Side-chain replacements in a minibinder against phage baseplate assembly protein V

The target was phage baseplate assembly protein V from Bacillota, possibly one domain of it: MNERVGEVVSINPAKCRVRVRFYDQDSLISEELQVVVRGTLKNKDYWMPKVGEAVFCSFTAQNKGYVLGAVYSEGDPPPVISESKRHIEFEDGTILEYDSSDHTLSIECAGPINIVGNVTVSGDVLASGVSLKSHTHAETGGTTSPPNGGG

The starting design was a 94-residue minibinder: GAEAVLERMEALAEAGKVDELIALIAEFLRRAPGSISYDRHQIALFNIVDTFEDDPAKRHELRYALAAAAKENGVERQFPEFFRNDPEVAAILR

A model of the two together, with the target as the first chain:
Amino acid sequence: MNERVGEVVSINPAKCRVRVRFYDQDSLISEELQVVVRGTLKNKDYWMPKVGEAVFCSFTAQNKGYVLGAVYSEGDPPPVISESKRHIEFEDGTILEYDSSDHTLSIECAGPINIVGNVTVSGDVLASGVSLKSHTHAETGGTTSPPNGGG
Amino acid sequence: GAEAVLERMEALAEAGKVDELIALIAEFLRRAPGSISYDRHQIALFNIVDTFEDDPAKRHELRYALAAAAKENGVERQFPEFFRNDPEVAAILR
């Protein structure tokens, strides 16, 4: 089919579609093209390119167009250089990354992290150097013991 | 200005007033054909037509009217990718 790279000029987040400009033709702006995702029916995957992003598109024989994704370039280089990393980065600096070279899961969030549900931790939790497992509190006449283990 | 006219088109589209919308599109392109060179104006026009994406007959009628008005006012070269999937509409633009 026809493959083309173009620049996103408008987005329709409610329908997961974009309009694209293709500079290698006199054409200005495409019809709305569907953004290809990894699931729609029950398990859903949602992503949207940004206005100004270079996107790779494919057109069927009937000229139906689809956005397959974006590609890194000299002007927009990859954020990491190691194949050991699975990396998701947002424009506000939020990063979710797993590095298989040292088995580290990193979450660097610019805002709060909200968890709905139970959290079970087999080890300790440190909050600014304060151990959930072994912390104490001041009280009248002394300090408390650390939390009871397992309960 | 052009933004006010486009807002009126949006209102007509929401009300389903296709004949009035066609007339306003033709007037817009006649009065200021050069304004179609701005991306935000083209995107707004295409979104207005696509208000009827679930009504293919009305969407086709609006696409045809837009193409005819564009041809009449010498700006048809701005639309070839948008219309090439509809042979009747594409024929106006050749």

The site combined target strands bearing Arg4, Val9, Ser10, Arg17, Arg19, Arg21 and Asn63 with loops bearing Lys15, Ile29, Glu31 and Glu32. The binder met it through helix 4 (including Asp39, Ile43, Phe46, Asn47 and Asp50), the nearby Glu53, Arg63 in helix 5, and a loop containing Glu81 to Asn85. All structures and binding effects described here were computational predictions, not measurements. Each variant was compared with the template, the best design up to that point.

Phe46→Ala, Asp50→His, Glu81→Met and Phe82→His together made a far poorer predicted binder. Phe46 had lain against target Arg19 and Ile29, and Phe82 against target Glu31, while Asp50 and Glu81 had formed salt bridges with target Arg19 and Arg4. The variant could not be placed reliably, perhaps because it gave up both nonpolar surface and complementary charge.

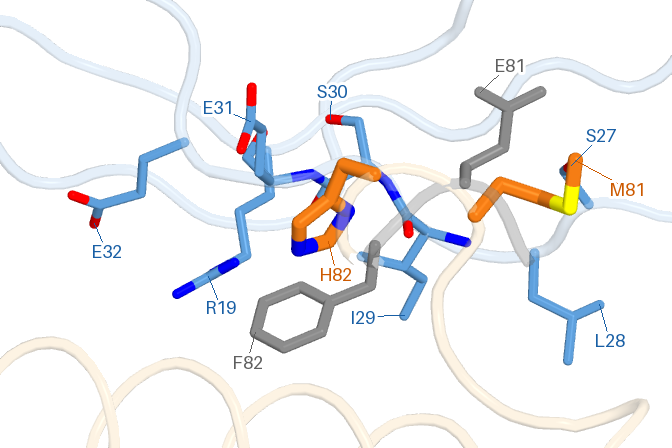
Glu81→Met and Phe82→His are overlaid on the template's pose near target Ile29 and Glu31, with old side chains gray, new ones orange and target residues blue. In every panel, a dashed line is a polar contact in that particular model; only those that persist from model to model count as bonds in the text.

With Asn47→Glu and Arg84→Lys, the design was a much poorer predicted binder. Asn47 had hydrogen-bonded to target Arg19, and Arg84 had rested on target Asn63. Glutamate suited an arginine neighbor in charge, but its extra length may have fitted badly. With the pose uncertain, neither replacement could be singled out.

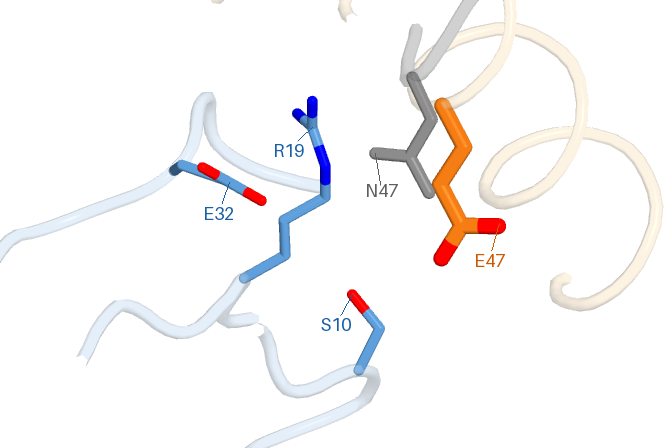
Asn47→Glu is shown with target Ser10, Arg19 and Glu32.

Asn47→Leu with Glu81→Arg gave a far poorer predicted binder, without a dependable pose. Leucine could not supply the side-chain hydrogen bond to target Arg19, and arginine put a positive charge where Glu81 had paired with target Arg4. Either could have contributed.

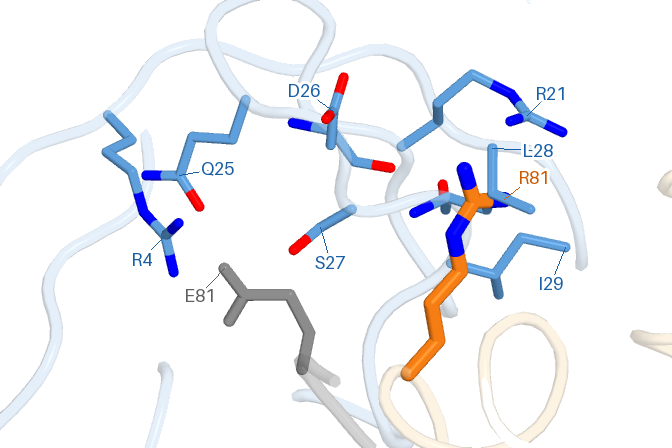
Glu81→Arg is overlaid on the template's pose near target Arg4, Gln25 and Leu28.

The variant carrying Asn47→Asp, Lys58→Ala, Arg77→His and Asn85→Ser was a better predicted binder and became the template. At position 47 of helix 4, the hydrogen bond to target Arg19 became a salt bridge, although the new charge also lay near target Glu32. Aspartate adds charge at about the size of asparagine, a plausible benefit that was not tested alone. Positions 58 and 77 had no consistent target contact before or after, and Ser85 dropped the hydrogen bonds that Asn85 had made to target Glu31 and Asn63.

Elsewhere, the Phe46 backbone gained a hydrogen bond to target Arg19, and Pro80 met target Ile29 as Phe46 left it. The salt bridges from binder Arg63 to target Glu31 and from binder Glu81 to target Arg4 were lost.

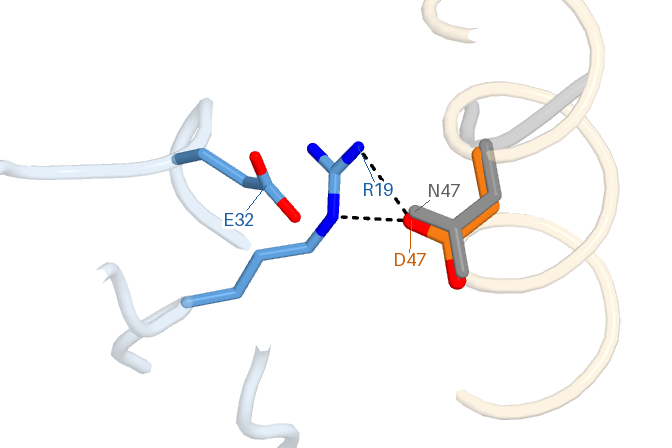
Asn47→Asp is shown with target Arg19 and Glu32.

Glu7→Ala and Gln42→Glu produced a much poorer predicted binder with an unresolved placement. Glu7, in helix 1, had no regular contact with the target, whereas Gln42, in helix 4, had lain against target Leu28 and Ile29. A charge beside those nonpolar side chains may have been costly, as it would have to shed water without an obvious partner.

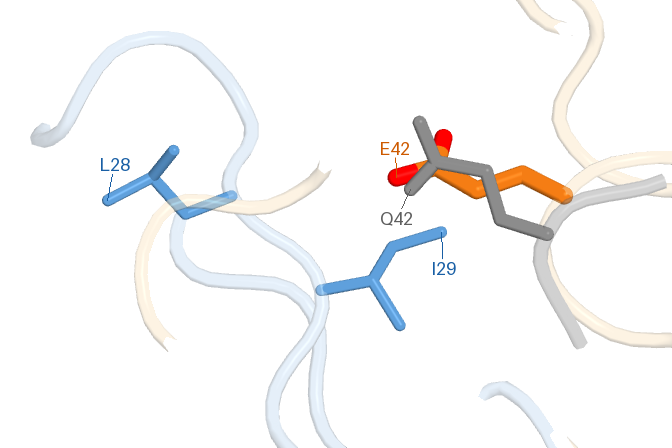
Gln42→Glu is shown with target Leu28 and Ile29.

A far poorer predicted binder resulted from Glu53→Asp and Phe82→Glu. Glu53 had bridged to target Lys15 and Arg17, which a shorter acid might struggle to reach. Phe82 had covered target Ile29, Ser30 and Glu31, so glutamate there traded an aromatic ring for possible repulsion. No convincing complex emerged to distinguish these explanations.

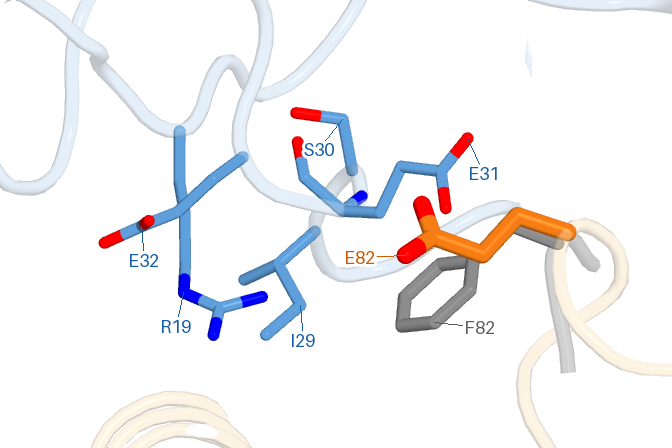
Phe82→Glu is overlaid on the template's pose near target Ile29, Ser30 and Glu31.

Val18→Ala and Ala90→Met made a far better predicted binder, which became the template. Neither position, in helices 2 and 6 respectively, touched the target consistently before or after, so their own contacts did not explain the gain. They may have altered how the binder's helices settled together. Phe46 returned to target Ile29, Pro80 moved from target Ile29 to Leu28, and Glu81 recovered its salt bridge with target Arg4, while Phe82 left target Ser30. In this model, Ser85 also hydrogen-bonded to target Glu31.

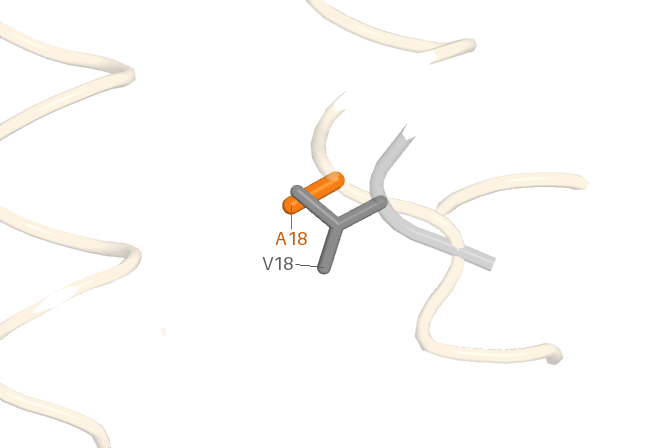
Val18→Ala is shown with no target residue close enough to be drawn.

Combining Phe46→Leu, Arg63→Gln, Gln78→Asn and Glu81→Lys yielded a much poorer predicted binder. Leu46 kept the contacts of Phe46, position 78 still grazed target Leu28, and position 63 lost only a marginal contact with target Glu31. The clearest change was at 81. Glutamate had paired with target Arg4, rested on target Phe22 and Leu28, and made a backbone hydrogen bond with target Glu31, whereas lysine only lay against target Gln25. Binder Pro80 and Arg84 also lost contact with target Leu28 and Phe59, respectively, suggesting that the charge reversal had displaced the loop.

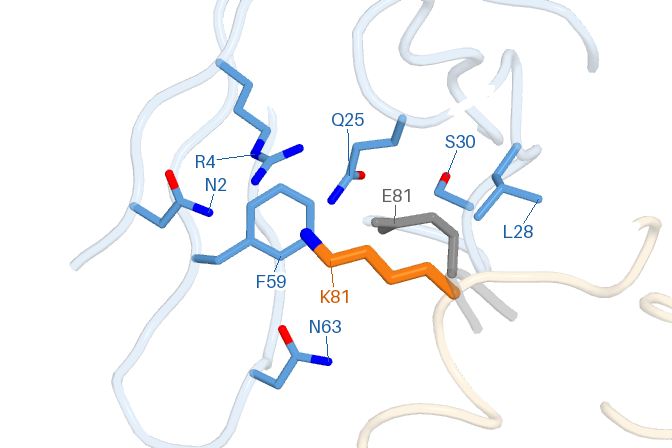
Glu81→Lys is shown with target residues including Arg4, Gln25 and Leu28.

Ile43→Ser, Asp47→Tyr, Glu81→Tyr and Phe82→His left the design a far poorer predicted binder, with no trustworthy pose. Ile43 had fitted against target Val9, Ser10 and Ile29, a largely nonpolar patch that small, polar serine would probably cover poorly. The tyrosines removed the charges facing target Arg19 and Arg4, and histidine put a more polar ring by target Glu31.

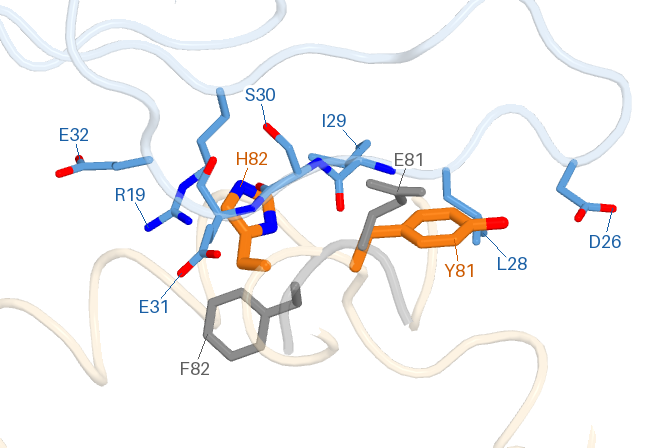
Glu81→Tyr and Phe82→His are overlaid on the template's pose near target Leu28, Ile29 and Glu31.

The set Ile43→Asn, Gln78→Met, Phe82→Asn and Ser85→Lys was a much poorer predicted binder. Polar amides replaced the hydrophobic side chains at 43 and 82, while Gln78 had only brushed the target. Lysine might have paired with target Glu31, but it was much longer than the serine that had hydrogen-bonded there. The pose was too uncertain to assign new contacts.

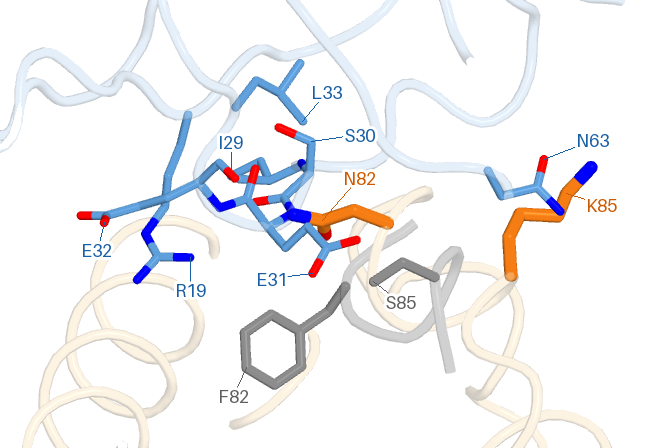
Phe82→Asn and Ser85→Lys are overlaid on the template's pose near target Glu31 and Asn63.

After Asp47→Ala, Asp50→Asn, Glu81→Lys and Arg84→His, the design was a far poorer predicted binder and had no well-defined placement. The acids facing target Arg19 were gone and the charge facing target Arg4 was reversed, which likely hurt on this basic surface. Histidine also lacked the reach of Arg84, which had lain on target Phe59 and hydrogen-bonded to target Asn63.

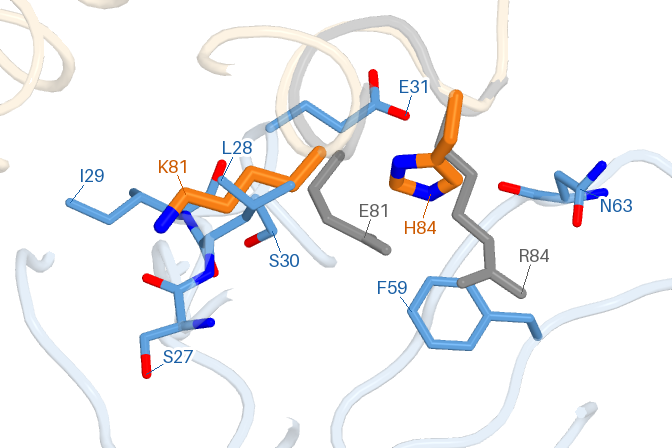
Glu81→Lys and Arg84→His are overlaid on the template's pose near target Leu28, Phe59 and Asn63.

Asp39→Asn, Asp50→Pro, Gln78→Trp and Ser85→Met amounted to a much poorer predicted binder, which could not be positioned with confidence. The aspartates had formed salt bridges with target Arg21 and Arg19, and proline, lacking a backbone NH, may also have distorted helix 4. Tryptophan added bulk near target Leu28, and methionine removed the hydroxyl beside target Glu31.

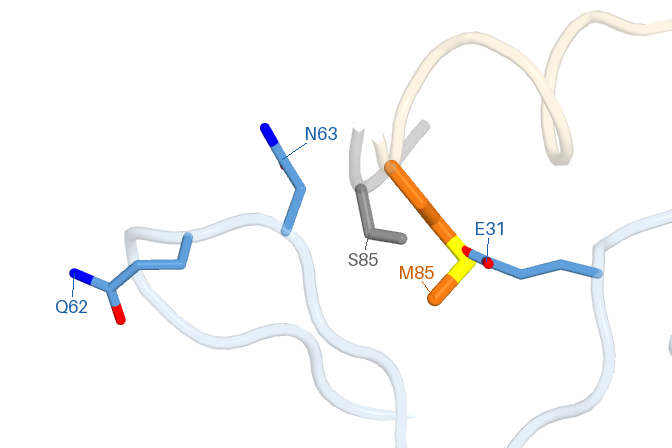
Ser85→Met is overlaid on the template's pose near target Glu31, Gln62 and Asn63.

Ala13→Gly with Ala65→Gly gave a far poorer predicted binder whose pose was unreliable. These alanines, in helices 1 and 5, had made no lasting target contacts, so the interface offered no direct explanation. Glycine favors helices much less than alanine does and may have loosened the fold.

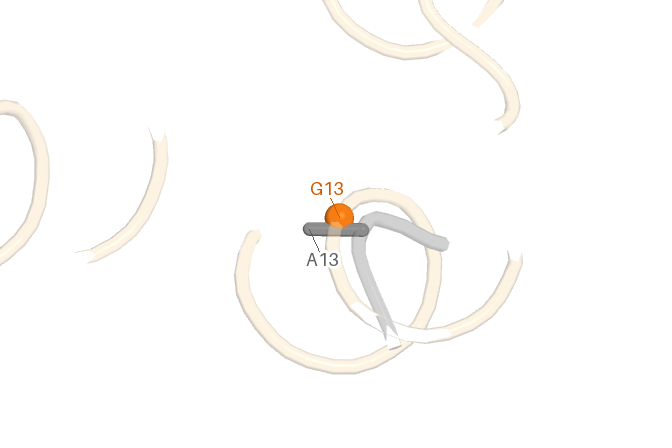
Ala13→Gly is overlaid on the template's pose, with no target residue close enough to be drawn.

Gln42→Arg, Phe46→His, Glu81→Ile and Arg84→Lys made for a much poorer predicted binder. Gln42 had only skimmed target Ile29, but arginine added positive charge near a basic site, and histidine made the ring against target Arg19 and Ile29 more polar. Isoleucine could not pair with target Arg4, and lysine lacked the flat guanidinium group of Arg84. These remained possible causes, since no firm pose was obtained.

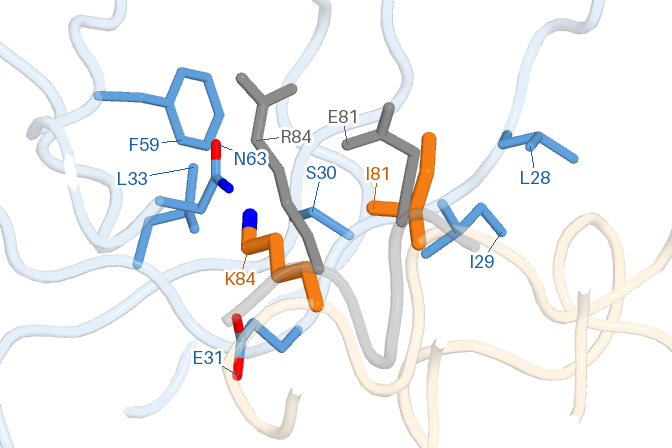
Glu81→Ile and Arg84→Lys are overlaid on the template's pose near target Leu28, Phe59 and Asn63.

The design bearing Asp47→Lys, Gln78→Lys, Pro80→Arg and Arg84→Asp was a far poorer predicted binder, of uncertain orientation. Lysine at 47 would be expected to repel target Arg19, and positions 78 and 80 became charged beside nonpolar target Leu28. Aspartate at 84 removed a like charge near target Arg4, but was probably too short to keep the contacts with target Phe59 and Asn63.

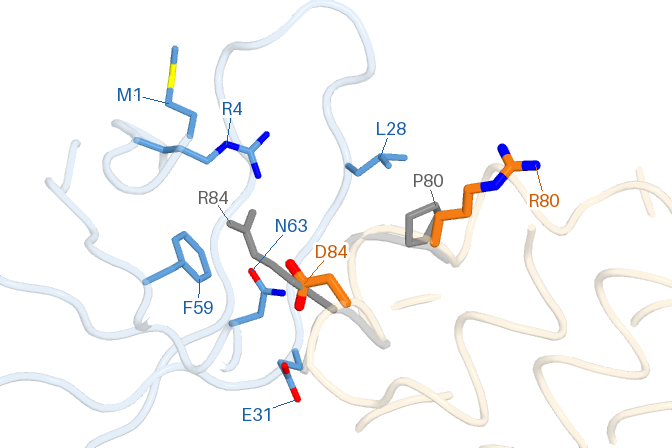
Arg84→Asp and Pro80→Arg are overlaid on the template's pose near target Arg4, Leu28 and Phe59.

Ile43→Leu, Glu53→Val, Arg84→Glu and Ser85→Gln resulted in a much poorer predicted binder with no settled pose. Valine could not form the salt bridges to target Lys15 and Arg17, and leucine changed the shape presented to target Val9 and Ile29. The loop replacements altered the side chains that had hydrogen-bonded to target Asn63 and Glu31. Their separate effects were unknown.

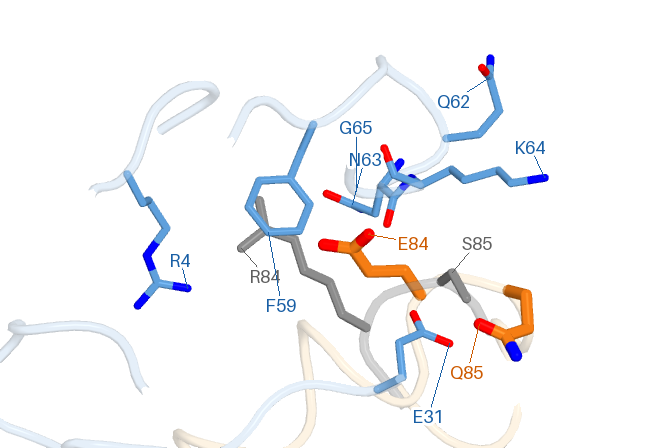
Arg84→Glu and Ser85→Gln are overlaid on the template's pose near target Arg4, Glu31 and Asn63.

The best design overall carried Val18→Ala, Asn47→Asp, Lys58→Ala, Arg77→His, Asn85→Ser and Ala90→Met. It was a far better predicted binder than the start, with a confidently modelled interface, and had this sequence: GAEAVLERMEALAEAGKADELIALIAEFLRRAPGSISYDRHQIALFDIVDTFEDDPAARHELRYALAAAAKENGVEHQFPEFFRSDPEVMAILR

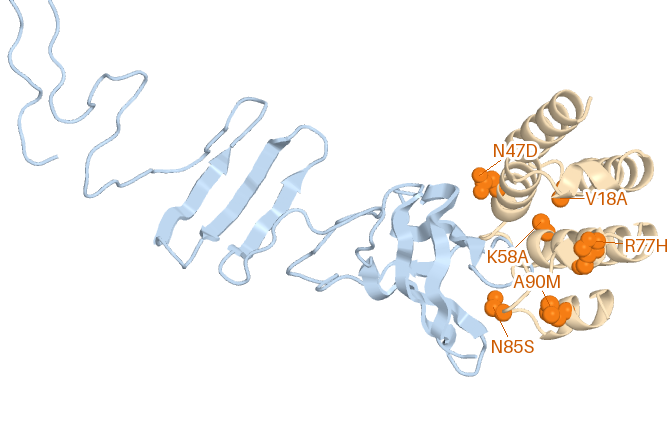
The final complex is shown with the target pale blue, the binder pale orange and the side chains that differ from the start as orange spheres.

The predictions favored a binder that answered the target's basic residues with acids: Asp39 for target Arg21, Asp47 and Asp50 for target Arg19, Glu53 for target Lys15 and Arg17, and Glu81 for target Arg4. They also favored nonpolar side chains at binder Ile43 and Phe46 around target Ile29, Pro80 against target Leu28, and Phe82 against target Glu31. Arg84 supplied reach to target Phe59 and Asn63, and Ser85 a small hydrogen-bonding partner for target Glu31. Because replacements always came in groups, these preferences were inferences, and the largest predicted gain came from positions outside the interface. On that evidence, the changes to avoid were removing or reversing the interface acids, putting polar residues at 43 or 82, adding charge beside target Leu28 and Ile29, and introducing glycine or proline into the helices.